A leucine on a strand of the bacterial UPF0102 protein IAD18_04675 lies at the centre of this site, where both chains of an antibody Fv meet it. Next along the strand come an isoleucine and a charged run of arginine, aspartate and arginine. All structures and outcomes here are computed predictions, and real binding may differ.

Target sequence: MAKHNIFGKKGEEAAFEVLLKNGYLIRDRNWRCGKYEIDIVAEKNNRIIIVEVKTRKEHVPDISQVITRAKIRHLIAAGNAYLSFFRLSNEIQFDVILITGEDENDFTVEHIPDAFMAPLQTYGQSSNL

Starting Fv: VH: EVQLVESGGGLVKPGGSLKLSCTASGFTFSNYDMSWVRQTPEKRLEWVAFISYDGSEIYYPDTVKGRFTISRDNAENTLYLQMSSLKSEDTAIYYCARREARVFEYWGLGTTLTVSS VL: DIQMTQSPSSLSASLGGRVTITCKASQDIRNNLAWYQHKPGKGPRLLIHYSSYLLPGIPSRFSGSGSGRDYSFSISNLEPEDVATYYCLQYSHLYSFGAGTKLELK

Co-folded model of the target and the binder:
Amino acid sequence: MAKHNIFGKKGEEAAFEVLLKNGYLIRDRNWRCGKYEIDIVAEKNNRIIIVEVKTRKEHVPDISQVITRAKIRHLIAAGNAYLSFFRLSNEIQFDVILITGEDENDFTVEHIPDAFMAPLQTYGQSSNL
Amino acid sequence: EVQLVESGGGLVKPGGSLKLSCTASGFTFSNYDMSWVRQTPEKRLEWVAFISYDGSEIYYPDTVKGRFTISRDNAENTLYLQMSSLKSEDTAIYYCARREARVFEYWGLGTTLTVSS
Amino acid sequence: DIQMTQSPSSLSASLGGRVTITCKASQDIRNNLAWYQHKPGKGPRLLIHYSSYLLPGIPSRFSGSGSGRDYSFSISNLEPEDVATYYCLQYSHLYSFGAGTKLELK
């Protein structure tokens, strides 16, 4: 997120400001566990929110053009790893924050809550039913 | 509006027992982990007990373990703290607190317990 | 057990001034630190969590910083309503509060 972001520190902090304004509390930033990386982990209404921050120079009208299916699968796995690591039973939500603009002095921030959903899967659920 | 209202405080002799209650409103109580935190006469804050939203996880510091029992009734939107074998050092204002993202974001006004001969 | 050493125990400062309060943890708490304001007759009020993130509605003249074991909290442009006792809380392993800092205006 922040290390290679042309929007620098201002872009990174803008993502947090949007989350806080929208009533999210911050649990972790730049969480790493093995191969898993999560930009921001937040919590709201008893849900664990996995937040991916994406940057672009030009506005993109469709979220599917911003995040690949492979990245979605990776984030779902990382979110489940987060829940397991902290022994959490919360529902999980996946958000995207899209930063669009030229540089750290000229950008906009869009918060896309619930941008995609984890499908109902066997890991952690069907084995108990 | 989130509201937490503690009650049940009073004067108790050492070795005695007392049960505190906290009634919650303005939010879905059964979605939130809860804690009790106390303020001593010396103005120190001390965490006393934790209970998860469904009651499946409960934690205490060593200072009260075995003497205090936290519980909840989600149908009545009420948190409890059963205290026994009370000591003078248990004298404090007891606060009910709602937990989210590992922090105590909302607190009640507190109820006072005095343990004295 | 994580011990929190909060300094100073009391402060006196002028209206419009700036104050800084510190908390030192006995071990790395990985930014799992909150700051509370407590006024008599009320419950504590959460101001800042995860070391530096202000809750909605908290004025920007409040700020927090730090990492590892060393954390700071500052109030700039002091106002009369800032008279209170301030506490840090670590939540990395269970919960430990600092001893508190009582702030008064001159």

Numbering is sequential along each chain. Binder residues are marked heavy or light, and unmarked residues belong to the target. Each mutant is compared with the parent sequence, the best design up to that point.

## Mutant 1

With heavy N31W, heavy A101I, light Y50E and light L54D, the Fv is predicted to bind far more loosely. No reliable pose emerges, so only the old contacts offer clues. Heavy A101 in CDR-H3 fits against L25 and E43, while light Y50 in CDR-L2 lies along I26 to R29. Crowding the first spot or losing the ring at the second could hurt, but the effects cannot be separated.

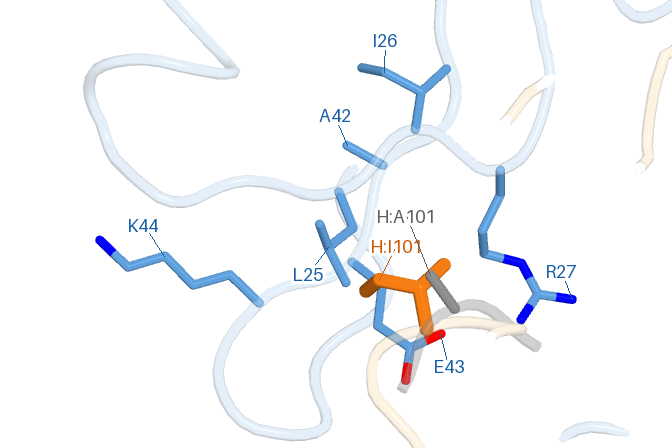
Heavy A101I laid onto the earlier pose, with the old side chain gray, the new one orange and target residues, including L25 and E43, blue. These views use one predicted model apiece and draw its polar contacts as dashes; the text follows the consensus of the predictions, so the two can differ.

## Mutant 2

Heavy E57W is a large predicted setback. This CDR-H2 glutamate only grazes R87, yet with tryptophan the complex has no dependable pose. Added bulk or the loss of a negative charge near R87 may matter, though so faint a contact hardly explains the drop.

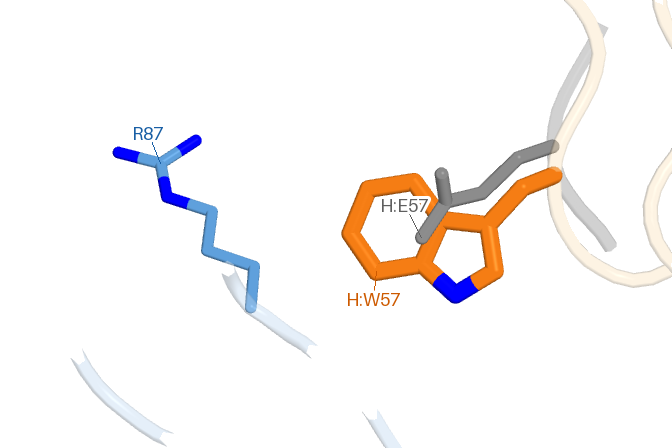
Heavy E57W beside R87.

## Mutant 3

There is reason to expect that heavy Y53F, heavy E100D, light N32S and light Y53F make binding much weaker. The phenylalanines lack the hydroxyls with which heavy Y53 can hydrogen bond to S89 and light Y53 to R29. Aspartate also shortens heavy E100, which reaches the backbone of N45 and N46. The new pose is uncertain, and any of these changes could contribute.

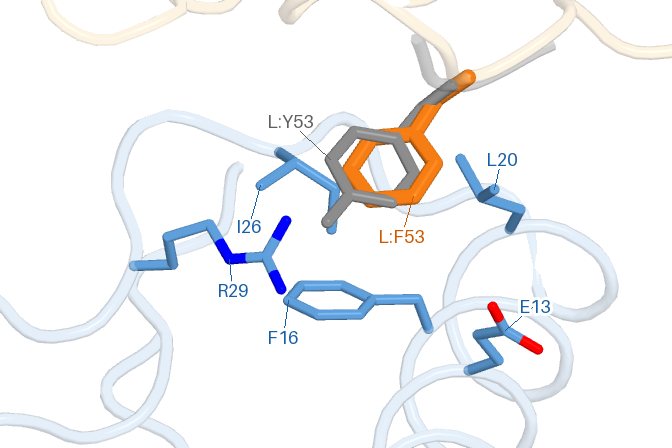
Light Y53F with F16, L20, I26 and R29.

## Mutant 4

With heavy N31D, heavy R102K, heavy V103L and light S52G, the modelled Fv appears to bind far less tightly. Heavy R102 in CDR-H3 forms a salt bridge with D28 and a hydrogen bond to the R27 backbone. Lysine keeps the charge but lacks arginine's broad hydrogen-bonding head. That is a possible cause, although the mutations come together and leave no trustworthy pose.

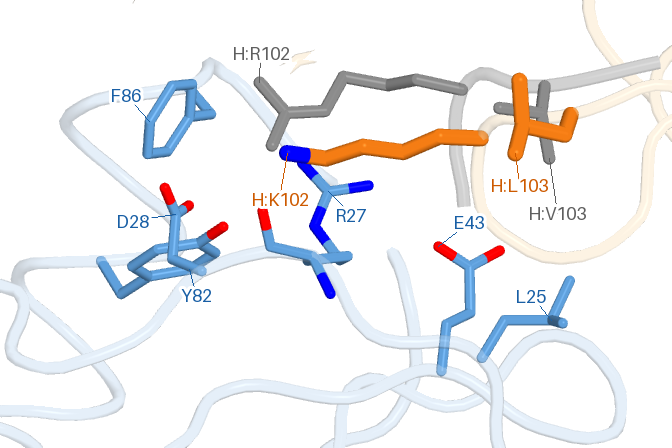
Heavy R102K and heavy V103L laid onto the earlier pose, near L25, R27 and D28.

## Mutant 5

The predicted effect of heavy R102V is a large reduction in binding. Valine is short and uncharged, so it cannot reproduce the salt bridge to D28, and the Fv is no longer placed with confidence. This single mutation suggests that the arginine's contacts outweigh any repulsion from nearby R27.

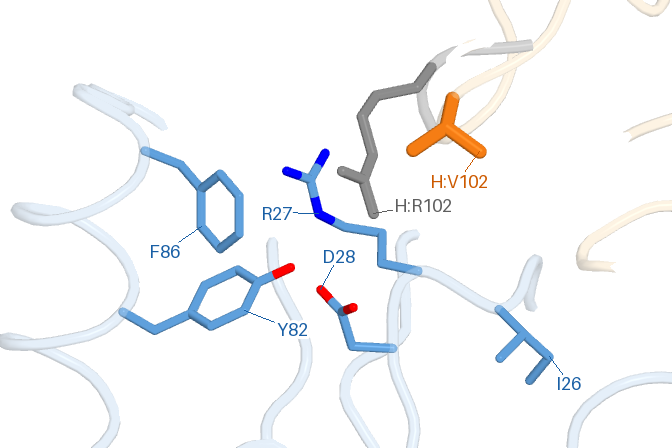
Heavy R102V laid onto the earlier pose, near R27, D28 and F86.

## Mutant 6

The mutant with heavy N31Q, heavy Y53R, light Y53E and light P56V is computed to bind more weakly than the parent sequence. Heavy Q31 keeps the contacts with N46, heavy R53 hydrogen bonds to N46 and N90 instead of S89, and light V56 meets K21. Light E53 still touches F16, L20 and I26 but loses the hydrogen bond to R29. Putting a carboxylate on that hydrophobic patch is a plausible cost.

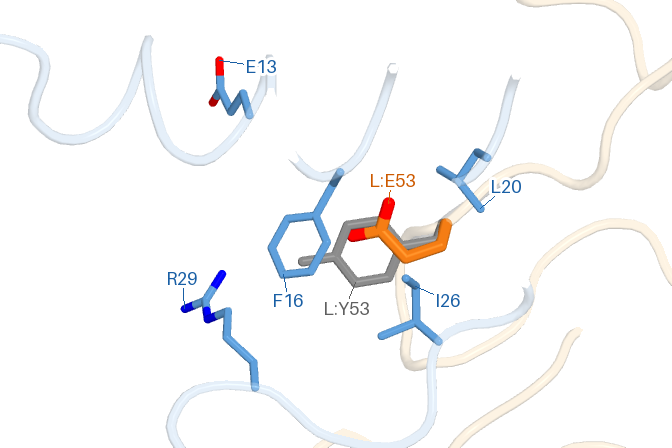
Light Y53E with F16, L20, I26 and R29.

## Mutant 7

Light L94G is predicted to tighten binding, and this mutant becomes the parent sequence. Neither residue at this CDR-L3 position makes a lasting target contact, although heavy E105 now rests against L25. Glycine may let the loops settle differently, but direct contacts do not explain the gain.

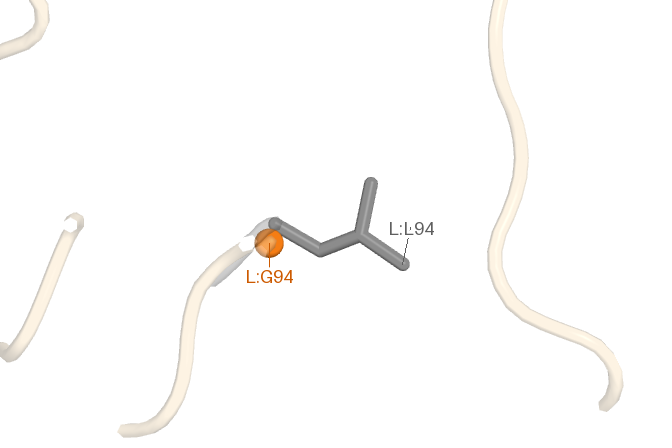
Light L94G, with no target residue close enough to draw.

## Mutant 8

Heavy N31D, heavy Y53F, heavy E100Q and heavy E105T amount to a predicted improvement, and all are carried forward. Heavy Q100 stays against L25 and removes a negative charge beside E43, which may repay the lost hydrogen bonds to the N45 and N46 backbone. Heavy F53 settles onto S89 and N90, where the parent's tyrosine makes only glancing contact. Heavy D31 trades a backbone hydrogen bond with N46 for packing, and heavy T105 eases off L25.

Nearby, heavy D54 gains a hydrogen bond to S89 and heavy E57 a salt bridge to R87, while heavy Y32 loses its bond to N45. Heavy Y53F and heavy N31D also appear in mutants 3 and 4 respectively, so a poor combination need not rule out its members.

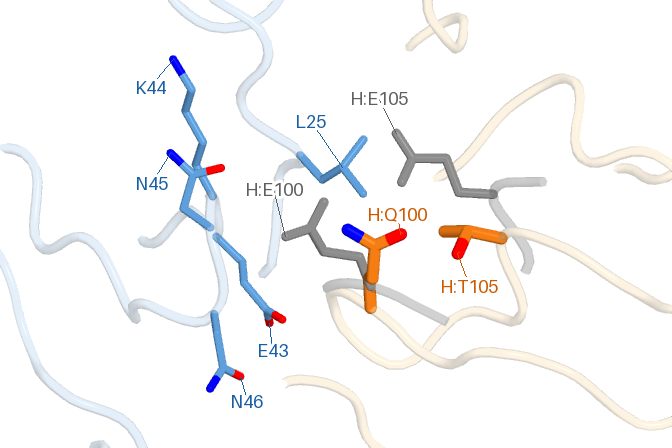
Heavy E100Q and heavy E105T with L25 and E43 to N46.

## Mutant 9

Light S52K is expected to make binding neither stronger nor weaker, and the parent sequence stays. Where serine has no stable contact, lysine forms a salt bridge with E13 but also approaches R29. Attraction and repulsion may roughly cancel.

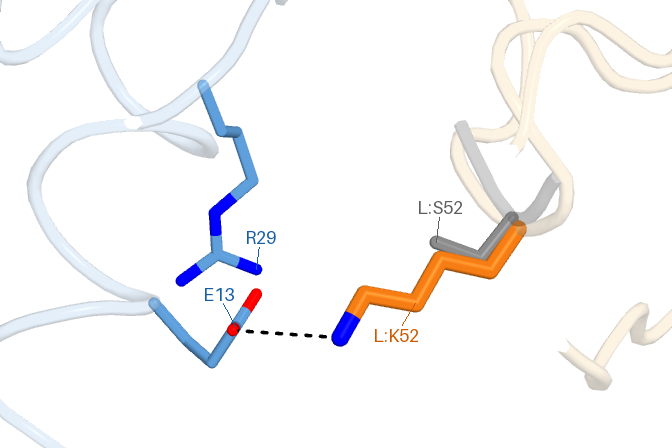
Light S52K with E13 and R29.

## Mutant 10

With light Y53W, the Fv appears in the prediction to bind much less tightly. Tyrosine covers F16, L20 and I26 while hydrogen bonding to R29, and tryptophan yields no convincing pose. The larger ring probably fits poorly, and it has no hydroxyl to offer R29.

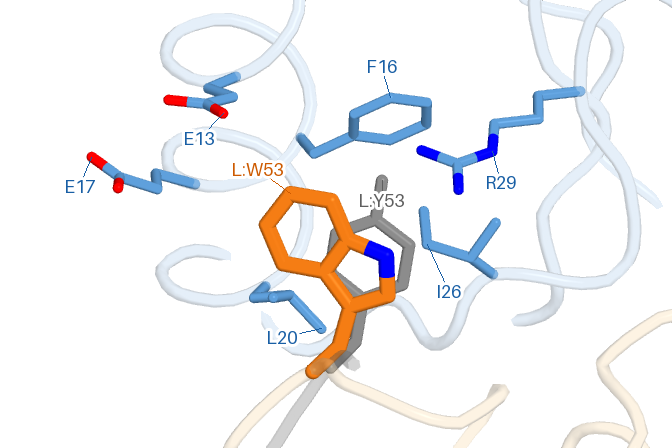
Light Y53W with F16, L20, I26 and R29.

## Mutant 11

The computed effect of heavy F53I, heavy S56Y, heavy Y59H and light H49E is a steep reduction in binding. Light E49 preserves the histidine's contacts with L25 and I26, but the pose shifts. Heavy I53 meets N46 instead of S89 and N90, and heavy Y56 and heavy H59 find no lasting partner. The links from heavy D54 to S89, heavy E57 to R87 and heavy R102 to D28 all disappear. These losses seem to outweigh new hydrogen bonds from heavy Q100 to the target backbone, though the cause of the shift is unclear.

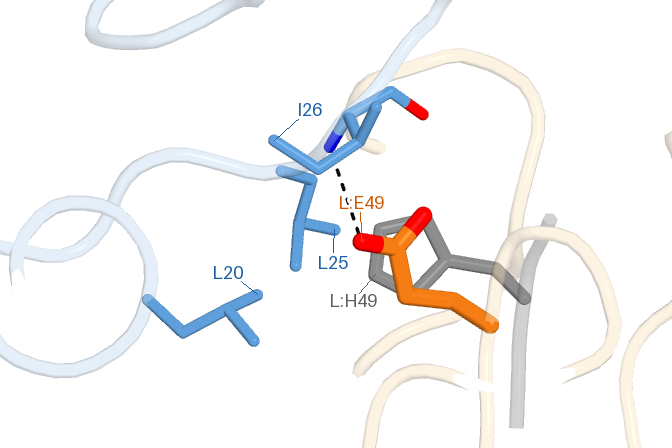
Light H49E with L20, L25 and I26.

## Mutant 12

Carrying heavy E57Q, heavy R99Q, light S52K and light H93D, the Fv is predicted to bind more strongly and becomes the parent sequence. Light K52 again pairs with E13, heavy Q57 gives up the salt bridge to R87, and heavy 99 and light 93 have no steady contact before or after. Heavy Q100 now touches E43 and hydrogen bonds to its backbone, and light L55 reaches L25. Since light S52K is neutral alone, the gain probably depends on its companions, perhaps through subtle repositioning of the loops.

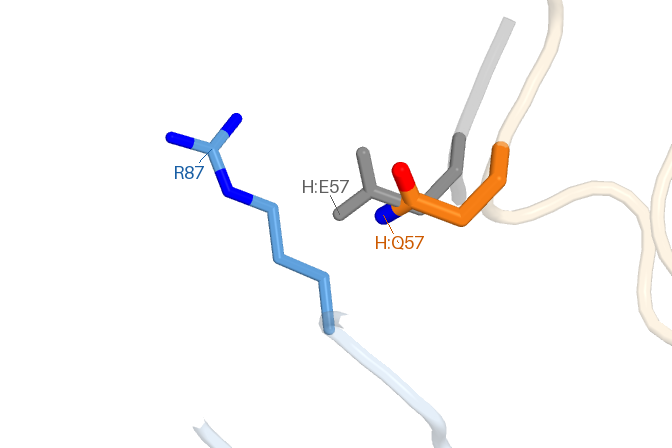
Heavy E57Q beside R87.

## Mutant 13

Light H49V, light Y50E, light K52E and light L55M are predicted to loosen binding. Both glutamates form salt bridges with R29, light E52 also pairs with K9 while sitting near E13, and light M55 stays on L25. However, light V49 loses the histidine's packing and its hydrogen bond to the I26 backbone. Light E50 covers less of the strand than tyrosine, and light Y53 lets go of I26 and R29. The new charge pairs apparently cannot replace that close fit.

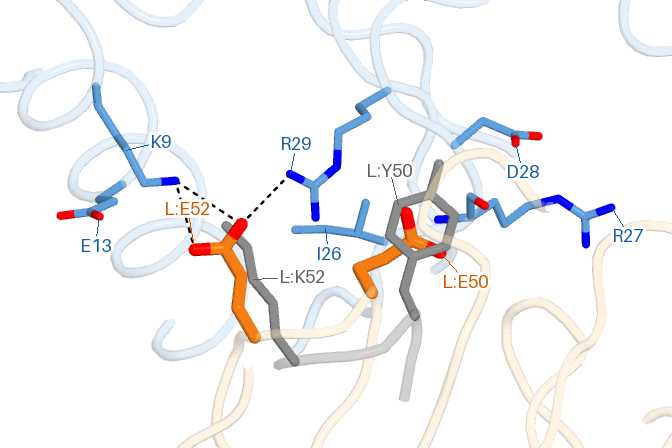
Light Y50E and light K52E with K9, E13 and I26 to R29.

## Mutant 14

Heavy A101H is a major setback in the prediction. Alanine tucks against L25 while its backbone hydrogen bonds to E43, and histidine leaves the pose unresolved. A backbone held so close probably leaves little room for a side chain, which also fits the isoleucine in mutant 1.

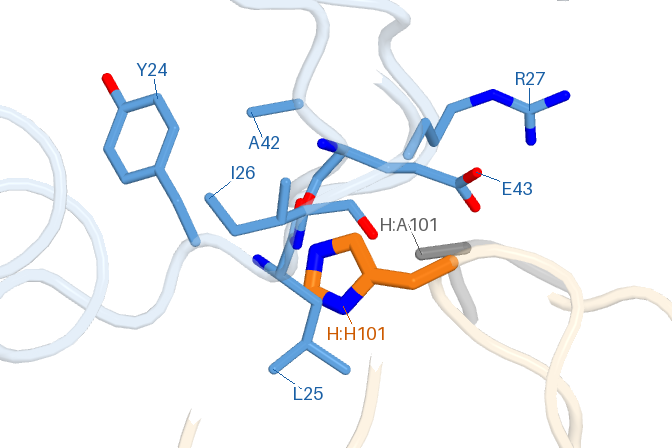
Heavy A101H laid onto the earlier pose, near L25, R27 and E43.

## Mutant 15

There is reason to expect that heavy A101F, heavy R102E, heavy T105F and light Y50V make binding far weaker. No reliable pose remains. The mutations enlarge the alanine beside L25, put a negative charge where arginine pairs with D28, and remove the ring lying along I26 to R29. Heavy F105 also adds bulk where threonine only skims L25. Earlier single mutations make heavy 101 and heavy 102 likely contributors.

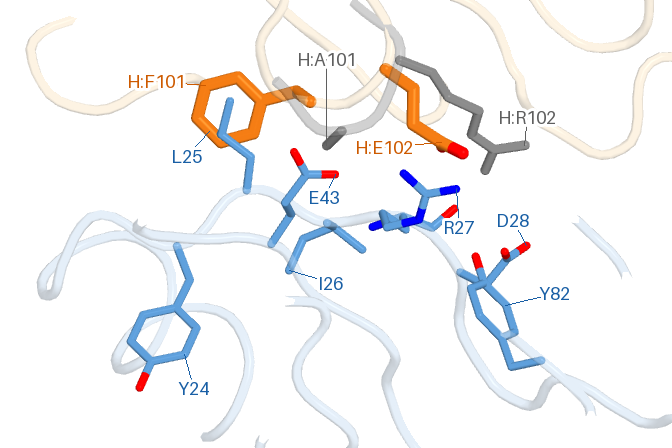
Heavy A101F and heavy R102E laid onto the earlier pose, near L25, D28 and E43.

## The resulting design

Mutant 12 is the best overall and is predicted to bind far better than the starting Fv. Its heavy chain carries N31D, Y53F, E57Q, R99Q, E100Q and E105T, and its light chain carries S52K, H93D and L94G.

Final Fv: VH: EVQLVESGGGLVKPGGSLKLSCTASGFTFSDYDMSWVRQTPEKRLEWVAFISFDGSQIYYPDTVKGRFTISRDNAENTLYLQMSSLKSEDTAIYYCARQQARVFTYWGLGTTLTVSS VL: DIQMTQSPSSLSASLGGRVTITCKASQDIRNNLAWYQHKPGKGPRLLIHYSKYLLPGIPSRFSGSGSGRDYSFSISNLEPEDVATYYCLQYSDGYSFGAGTKLELK

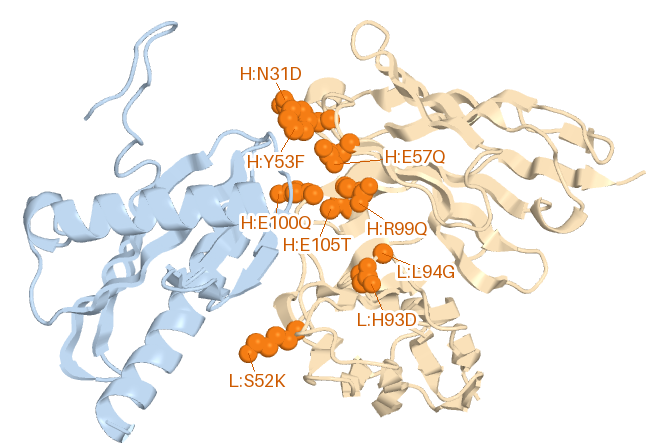
The final complex, with the target pale blue, the binder pale orange and side chains that differ from the start as orange spheres.

## What this target wants

The predictions favor a close fit along the strand from L25 to R29. Single mutations most clearly support a small residue at heavy 101, an arginine at heavy 102 to reach D28, and a tyrosine at light 53 to span the hydrophobic patch and R29. Light H49 and light Y50 add packing and hydrogen bonds to the strand's backbone, though their support comes only from combined mutations.

Also in combination, the predictions favor neutral glutamine at heavy 100 beside E43 and phenylalanine at heavy 53 against S89 and N90. Glycine at light 94 helps on its own, so positions outside the contact surface deserve attention.

The predictions argue against bulk at heavy 101, replacing heavy R102, and tryptophan at heavy 57 or light 53. Every mutant with glutamate at light 49, 50 or 53 also fares worse, and new salt bridges at the rim appear to be no substitute for packing on the central strand.